# Fitting a minibinder to the chi subunit of DNA polymerase III

How do you cover a greasy patch without stranding the polar groups mixed into it? That is the chemical problem on our target, the chi subunit of DNA polymerase III, a HolC family protein from Pseudomonadota. Aromatic and aliphatic side chains here lie among histidines and loop backbone that can form hydrogen bonds.

Target sequence: MPRVDFHHDAPDKLRHACELVAGWHTAGRRVWIHCADDLLAARVDQMLWTFEHLAFVPHVRDGHPLADASPVRIGRDPALAPADAVLLNLSAQVPEGFEQREHIVEIVGRDAEDREAARARFVLYRQHGCDLHTRHATAEPA

Starting binder, 78 residues in three helices: NRRAEVVQYSFDRFKDAYEGFPNLDEILEGIKEEIEEALEELDELDLSEEQREYNREVYQLRYDFLEKMIEERKRAAQ

Backbone model:
Amino acid sequence: MPRVDFHHDAPDKLRHACELVAGWHTAGRRVWIHCADDLLAARVDQMLWTFEHLAFVPHVRDGHPLADASPVRIGRDPALAPADAVLLNLSAQVPEGFEQREHIVEIVGRDAEDREAARARFVLYRQHGCDLHTRHATAEPA
Amino acid sequence: NRRAEVVQYSFDRFKDAYEGFPNLDEILEGIKEEIEEALEELDELDLSEEQREYNREVYQLRYDFLEKMIEERKRAAQ
């Protein structure tokens, strides 16, 4: 069953996403950033270059000729994600085929609509017997 | 092999994202200095040897690309 980590109460959801991805990249983890919305995917792609000057996170949009060699991919079809990749879910719905993943990460912002959608995803993961873990996203980083 | 291609592509995207930034030359020199520090401190991080070697390679490739970018900007300013 998948391990699912929820990072809740994130003050800036997309910046928190970039910070997590940078850390996983440093640790040698492959990452799939799951975005069903092209506008969101473009925003995350752009933000990864500039959110922190020292944070250099090599990444591509899925479909690029270098995708299979890239440590971080942004895409909408999680069936294409490497089996051992961390799947960072930025969609409102659970990723298709989530039962077959090793590791899924969820971020919950402070916006009420985002929290309600995240609660629905949490319930679905729990109903499927996933290995759920929760932690606070730091409201004020050290 | 293809790692260097991914890093080169990513560095080209970085260049585009920072185009027109105020004080870009100072930013680029600052990043070089931070990479030098990161390379010196890499052995102190709690990483496997494989992970450490990967990070060293990516830092070194980025450093080399930054040096090239800085030199190109100096020539263009002449």
């Amino acid at each position: 069953m998948p391990r699912v980590d929820f990072h809740h109460d994130a003050p800036d959801k997309l910046r928190h996403a970039c910070e997590l991805v940078a850390g996983w990249h440093t640790a040698g983890r492959r990452v799939w950033i799951h975005c069903a919305d092209d506008l969101l995917a473009a925003r995350v792609d752009q933000m990864l270059w500039t959110f922190e000057h020292l944070a250099f996170v090599p990444h591509v949009r899925d479909g690029h000729p270098l995708a299979d060699a890239s440590p971080v991919r942004i895409g909408r079809d999680p069936a294409l994600a490497p089996a051992d990749a961390v799947l960072l879910n930025l969609s409102a719905q659970v990723p298709e085929g989530f039962e077959q993943r090793e590791h899924i990460v969820e971020i919950v912002g402070r916006d009420a609509e985002d929290r309600e959608a995240a609660r629905a995803r949490f319930v679905l993961y729990r109903q499927h017997g996933c290995d759920l873990h929760t932690r606070h996203a730091t409201a004020e980083p050290a | 092999n293809r790692r260097a291609e991914v890093v080169q592509y990513s560095f080209d995207r970085f260049k585009d994202a920072y185009e027109g930034f105020p004080n870009l030359d100072e930013i680029l020199e600052g990043i070089k200095e931070e990479i030098e520090e990161a390379l010196e401190e890499l052995d102190e991080l709690d990483l496997s040897e494989e992970q450490r070697e990967y990070n060293r390679e990516v830092y070194q490739l980025r450093y080399d690309f930054l040096e090239k970018m800085i030199e190109e900007r100096k020539r263009a300013a002449q």

Every structure and outcome here is a computer's prediction of the interface, with no laboratory measurement behind it. Substitutions are always in the binder, and we compare each mutant with the parent sequence, the best design so far.

## p.Ile31Leu and p.Asn55Ser

With p.Ile31Leu and p.Asn55Ser, predicted affinity falls sharply. In helix 2, Ile31 rests on target His53, whereas leucine meets Leu54. In helix 3, Asn55 hydrogen-bonds to the backbone of target Thr26, which serine is probably too short to reach. Binder Gln51 also loses target Ala27. The parent sequence stays.

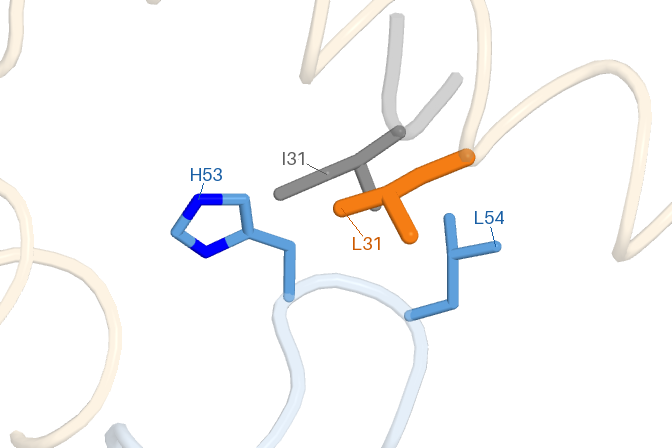
Here is p.Ile31Leu beside His53 and Leu54, with the old side chain gray, the new one orange and target residues blue, as in every close-up. Dashes in these pictures mark polar contacts in a single prediction; some don't hold up in repeat predictions, and the text doesn't count them.

## p.Tyr9Leu and p.Phe11Asp

The calculation strongly disfavors p.Tyr9Leu with p.Phe11Asp, both in helix 1. Tyr9 lies against target Val60, His64 and Leu66, while Phe11 grazes Phe56. The mutant cannot be placed reliably, so we can only suspect the smaller side chain or the charge near an aromatic ring.

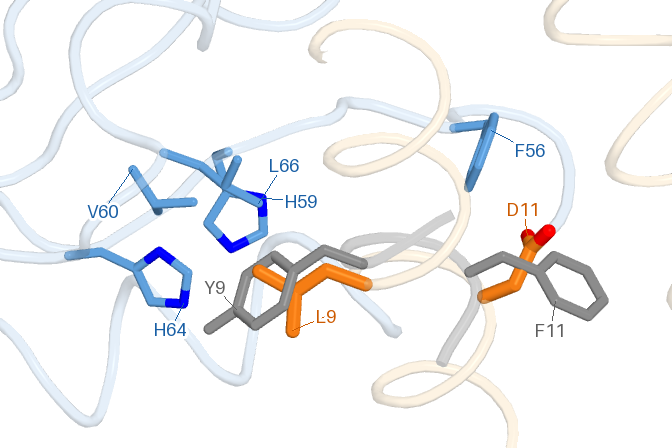
Substitutions p.Tyr9Leu and p.Phe11Asp appear with target Phe56, Val60, His64 and Leu66.

## p.Ser10Ile and p.Tyr18Thr

The p.Ser10Ile, p.Tyr18Thr mutant scores far below the parent sequence. Isoleucine keeps serine's contacts with target Trp49 and Phe56, trading Pro58 for His59. Further along helix 1, Tyr18 covers target Thr50 and hydrogen-bonds to His53, but threonine finds no lasting partner. Losing that ring is a plausible cost.

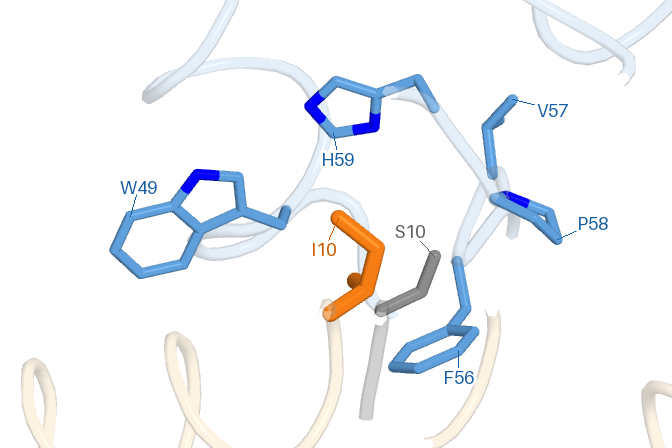
Target Trp49, Phe56, Pro58 and His59 surround p.Ser10Ile.

## p.Ser10Asn and p.Gln51Thr

With p.Ser10Asn and p.Gln51Thr, predicted affinity rises. Asparagine preserves serine's packing and adds hydrogen bonds to the side chain and backbone of target His59. Thr51 gives up glutamine's bond to the backbone of target Ala27 and touches Gly28. The amide, able to both donate and accept, is the likelier benefit, though it is not tested alone. This mutant becomes the parent sequence.

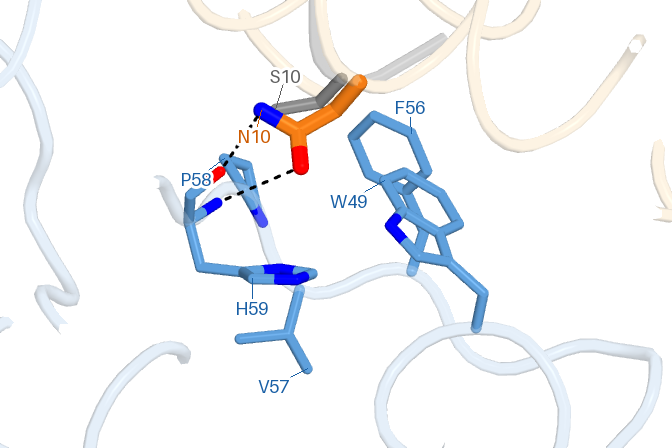
Target Trp49, Phe56, Pro58 and His59 surround p.Ser10Asn.

## p.Asn55Lys and p.Arg62Lys

Combining p.Asn55Lys and p.Arg62Lys is expected to hurt considerably. Lys55 loses the bond to target Thr26. Also in helix 3, Arg62 bonds to the backbone of target Leu54 and lies on Phe56; lysine leaves both and bonds to the backbone of His53 and Ala55. Binder Tyr18 loses target His53 too, and the new contacts apparently cannot compensate.

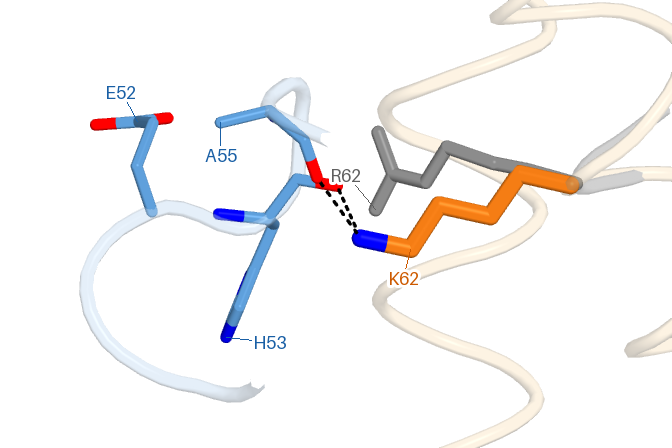
With the old binder laid onto the new pose, p.Arg62Lys appears near target Glu52, His53 and Ala55.

## p.Asn10Glu and p.Asn55Phe

Predicted affinity is much lower for p.Asn10Glu with p.Asn55Phe. The asparagines bond to target His59 and Thr26, respectively, and their replacements yield no trustworthy pose. Neither a carboxylate nor a phenyl ring can donate a hydrogen bond as an amide does, which may be the trouble.

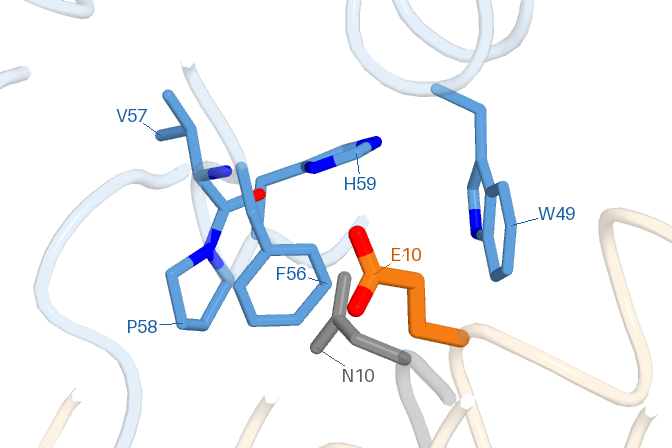
We see p.Asn10Glu among target Trp49, Phe56, Pro58 and His59.

## p.Arg2Lys and p.Asn55Ala

The pair p.Arg2Lys and p.Asn55Ala is heavily disfavored by the calculation. At the start of helix 1, Arg2 bonds to the backbone of target Pro65 and touches Ala69. Lysine keeps its charge, while Ala55 has no side chain capable of bonding to target Thr26. The pose is too uncertain to separate their effects.

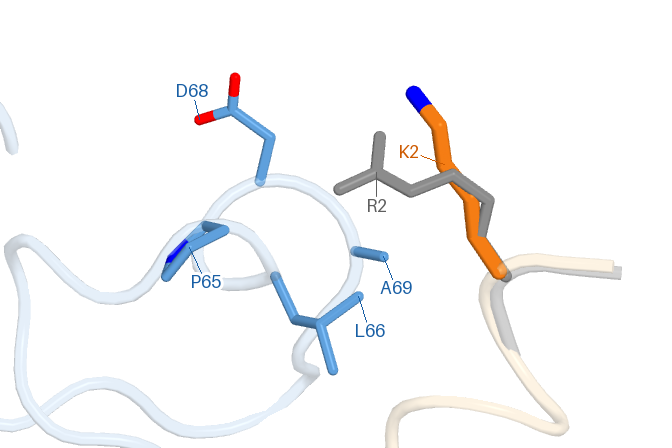
Substitution p.Arg2Lys appears with target Pro65, Leu66, Asp68 and Ala69.

## p.Val6Asp and p.Phe21Gln

With p.Val6Asp and p.Phe21Gln, predicted affinity drops a long way. Val6, in helix 1, nestles against target Leu66, Ala69 and Ser70; aspartate retains only Ser70, and binder Asn10 loses its bond to the target's His59 side chain. Loop position 21 has no stable target contact either way. A charge on this largely nonpolar patch seems the likelier culprit.

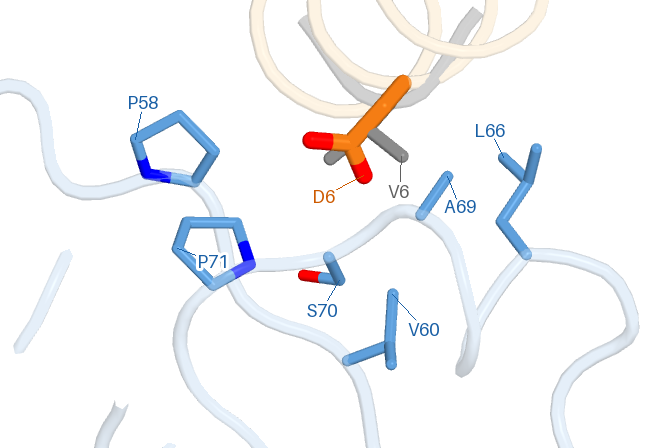
We see p.Val6Asp near target Leu66, Ala69 and Ser70.

## p.Arg2Lys and p.Tyr9Arg

Together, p.Arg2Lys and p.Tyr9Arg score far below the parent sequence. They replace the arginine bonded to target Pro65 and the ring covering Val60 and His64. Arginine may be a poor substitute for that ring, but with no dependable pose, the contacts cannot tell us.

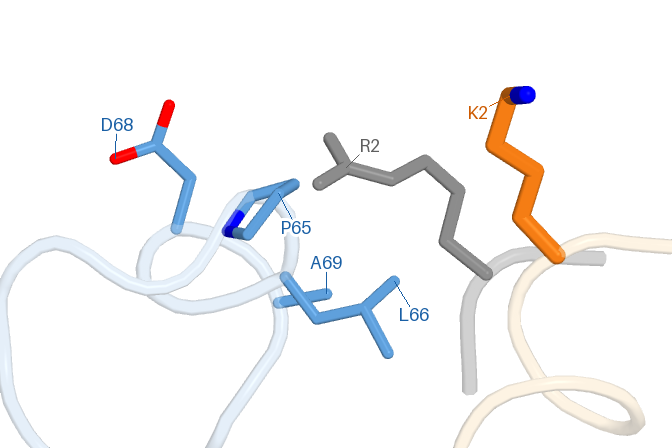
With the mutant laid onto the earlier design's pose, p.Arg2Lys appears near target Pro65, Leu66 and Ala69.

## p.Phe14Leu and p.Arg62Lys

For p.Phe14Leu with p.Arg62Lys, predicted affinity is lower. In helix 1, leucine keeps phenylalanine's contact with target Trp49 and adds Phe56. Lys62 stays on Phe56 but shifts its backbone bond there from Leu54, and binder Val58 loses Phe56. These modest rearrangements do not clearly explain the decline, and the parent sequence stays.

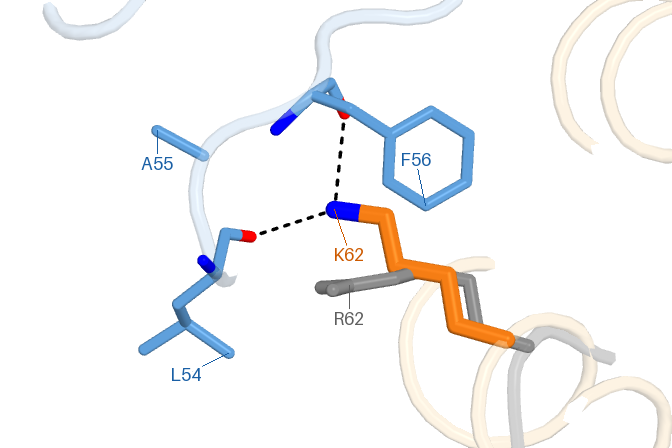
Target Leu54, Ala55 and Phe56 accompany p.Arg62Lys.

## p.Phe14Leu and p.Ile31Lys

For p.Phe14Leu with p.Ile31Lys, predicted affinity is higher. Leu14 now reaches target Leu54 as well as Trp49. Lys31 keeps isoleucine's current contact with Leu54 and adds a bond to the His53 backbone, plausibly because it offers both a greasy stem and a polar tip. Binder Tyr18 trades its bond to target His53 for backbone bonds to Glu52 and Leu54.

Leu14 also occurs in the previous mutant, so its partner substitution evidently matters. We carry both changes into the new parent sequence.

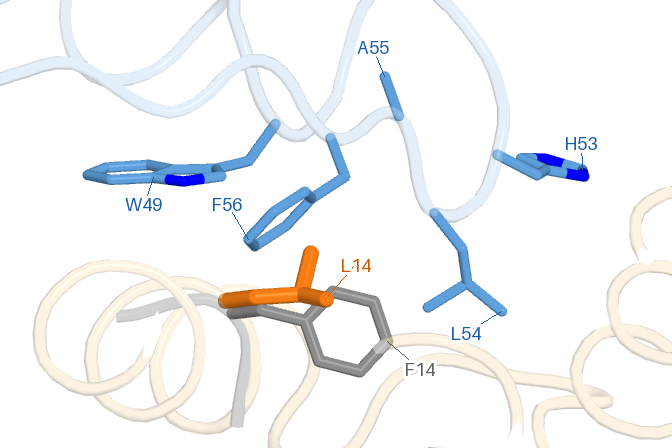
We see p.Phe14Leu among target Trp49, Leu54 and Phe56.

## p.Asn10Ser and p.Arg62Lys

Introducing p.Asn10Ser and p.Arg62Lys is expected to hurt badly. Serine keeps the backbone bond to target His59 but loses asparagine's bonds to the Trp49 and His59 side chains. Lys62 again bonds to target Phe56 instead of Leu54. Every mutant carrying Lys62 has declined, suggesting that charge alone does not replace arginine's broad, flat tip.

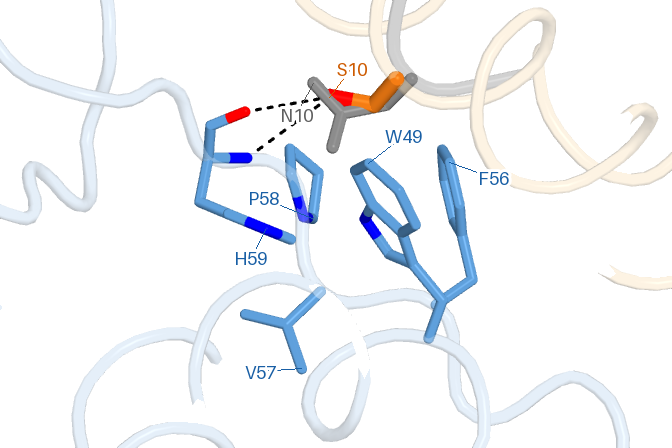
Substitution p.Asn10Ser appears with target Trp49, Phe56, Pro58 and His59.

## p.Arg2Pro and p.Asn55Leu

The calculation strongly disfavors p.Arg2Pro with p.Asn55Leu. Proline loses the bond to target Pro65 and only brushes Leu66 and Ala69. Leucine, roughly asparagine's size, still touches target Thr26 but cannot bond to it. Shape alone may not suffice at 55, although either loss could be responsible.

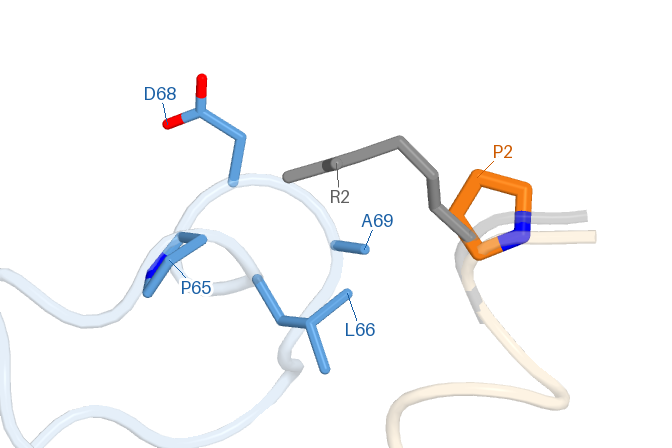
Target Pro65, Leu66 and Ala69 accompany p.Arg2Pro.

## p.Asn10Ser and p.Lys31Ile

When p.Asn10Ser and p.Lys31Ile restore the starting residues, predicted affinity falls steeply. Ser10 packs against target Trp49, Phe56 and Pro58 without asparagine's hydrogen bonds. Ile31 loses Leu54 and the His53 bond, and binder Leu14 slips off target Trp49 and Leu54. This supports the value of Asn10 and Lys31 as a pair.

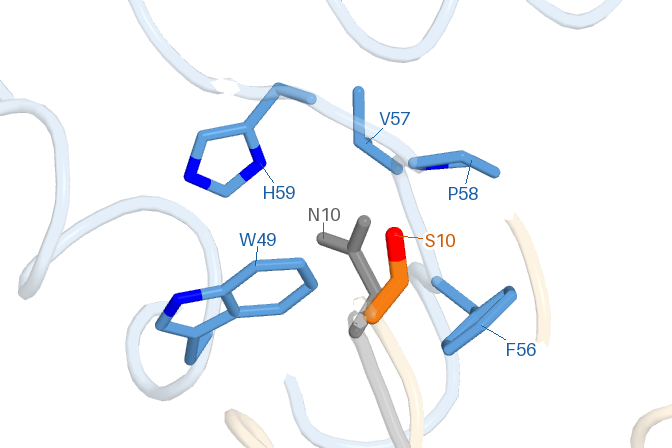
We see p.Asn10Ser beside target Trp49, Phe56, Pro58 and His59.

## p.Val6Phe and p.Asn10His

The p.Val6Phe, p.Asn10His mutant scores far below the parent sequence. Rings replace the compact valine against target Leu66 and the amide bonded to Trp49 and His59. Crowding is a reasonable guess, but no convincing pose emerges to check it.

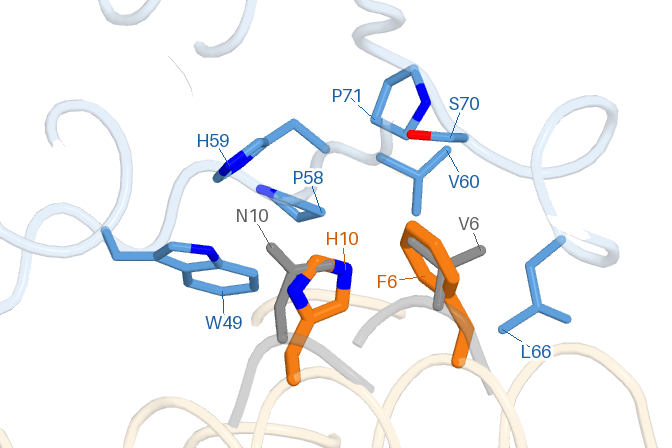
Substitutions p.Val6Phe and p.Asn10His appear with target Trp49, His59, Leu66 and Ser70.

## p.Glu5Lys and p.Leu14Thr

Predicted affinity is much lower with p.Glu5Lys and p.Leu14Thr. Position 5, in helix 1, stays on target Leu66 despite the charge reversal. Thr14 loses target Leu54 and scarcely reaches Trp49, while binder Tyr18 loses its bonds to the target backbone. A larger nonpolar residue at 14 may help seat that tyrosine.

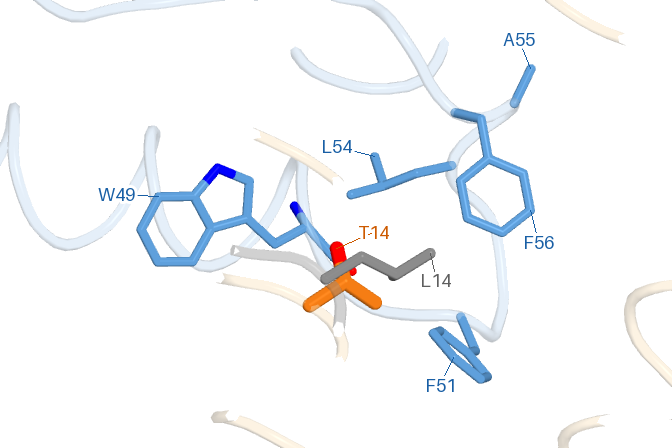
Target Trp49, Leu54 and Phe56 surround p.Leu14Thr.

## p.Tyr18Ala and p.Ile27Val

Pairing p.Tyr18Ala with p.Ile27Val is expected to hurt greatly. Tyr18 bonds to the backbone of target Trp49, Glu52 and Leu54 and covers Thr50 and His53; alanine merely grazes Leu54. In helix 2, valine preserves isoleucine's contacts with target His53 and Leu54, so the missing tyrosine is the stronger suspect.

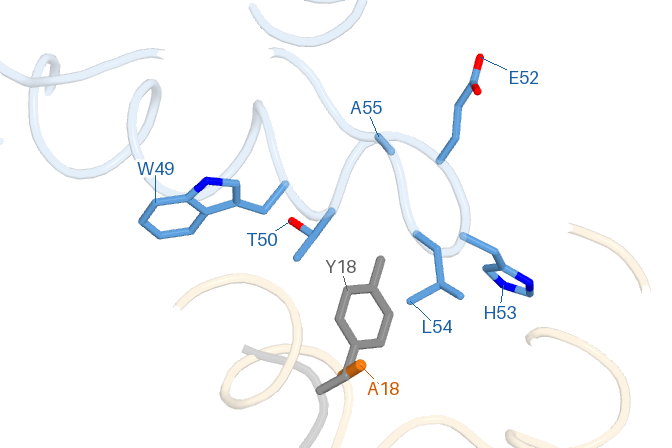
We see p.Tyr18Ala beside target Trp49, Thr50, Glu52, His53 and Leu54.

## p.Glu5Asn and p.Tyr18Arg

With p.Glu5Asn and p.Tyr18Arg, predicted affinity falls sharply. Glu5 touches target Leu66, and Tyr18 fits against the loop around His53; where their replacements sit is uncertain. Arginine can donate hydrogen bonds but perhaps cannot mimic a rigid ring with a hydroxyl at its tip.

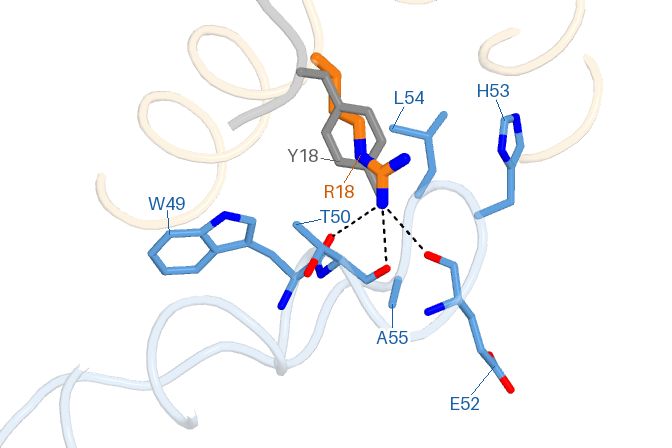
Substitution p.Tyr18Arg appears with target Trp49, Thr50, Glu52, His53 and Leu54.

## p.Arg13Pro and p.Leu28Val

The combination of p.Arg13Pro and p.Leu28Val is strongly disfavored by the calculation. Arg13 forms a salt bridge with target Asp45 and leans on Trp49, while Leu28, in helix 2, touches Leu54. No reliable pose remains. Proline removes the charge and may distort helix 1, and valine shortens the reach.

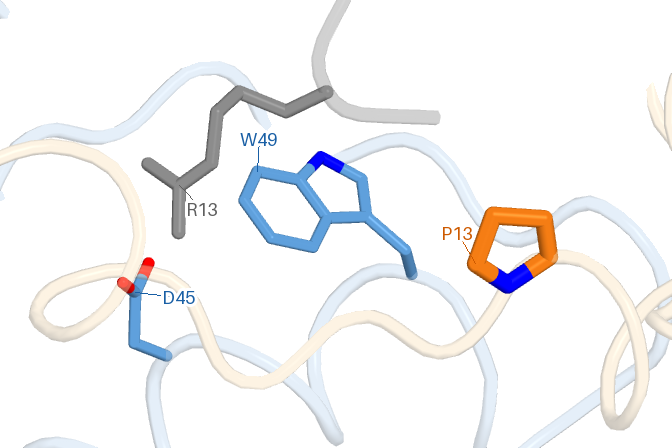
With the mutant laid onto the earlier design's pose, p.Arg13Pro appears near target Asp45 and Trp49.

## The design with p.Ser10Asn, p.Phe14Leu, p.Ile31Lys and p.Gln51Thr

The best design carries these four substitutions. Its predicted affinity is far higher than the starting binder's, and its interface is modelled with confidence.

Final sequence: NRRAEVVQYNFDRLKDAYEGFPNLDEILEGKKEEIEEALEELDELDLSEETREYNREVYQLRYDFLEKMIEERKRAAQ

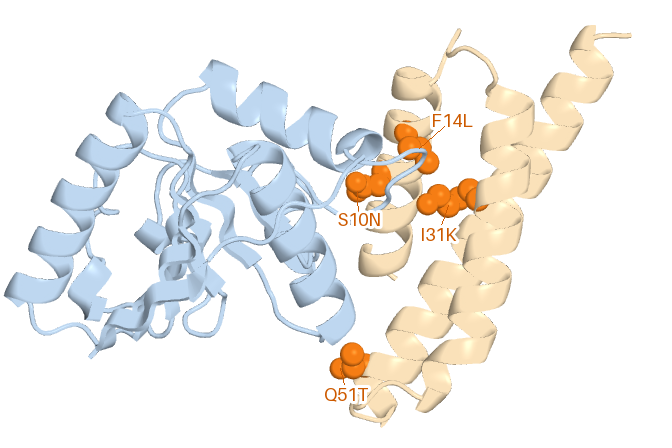
The whole final complex shows the target in pale blue, the binder in pale orange and the side chains that differ from the start as orange spheres.

So what does this target want? Because the substitutions come in pairs, individual preferences remain inferences. The predictions favor nonpolar coverage of target Trp49, Leu54, Phe56 and Leu66, interleaved with hydrogen bonds, especially to exposed backbone.

On binder helix 1, that means a small hydrophobe at 6, an aromatic ring at 9, asparagine at 10 for target His59, arginine at 13 for Asp45, leucine at 14, and tyrosine at 18 for the loop around His53. Helix 2 supplies aliphatic residues at 27 and 28 and lysine at 31. Binder Arg2, Asn55 and Arg62 bond to the target backbone at Pro65, Thr26 and Leu54, respectively.

The calculations argue against charge or bulk at 6 and 10, shrinking 14 to threonine, and proline within helix 1. They also discourage replacing Tyr18 or Asn55, or assuming that lysine can stand in for arginine at 2 or 62.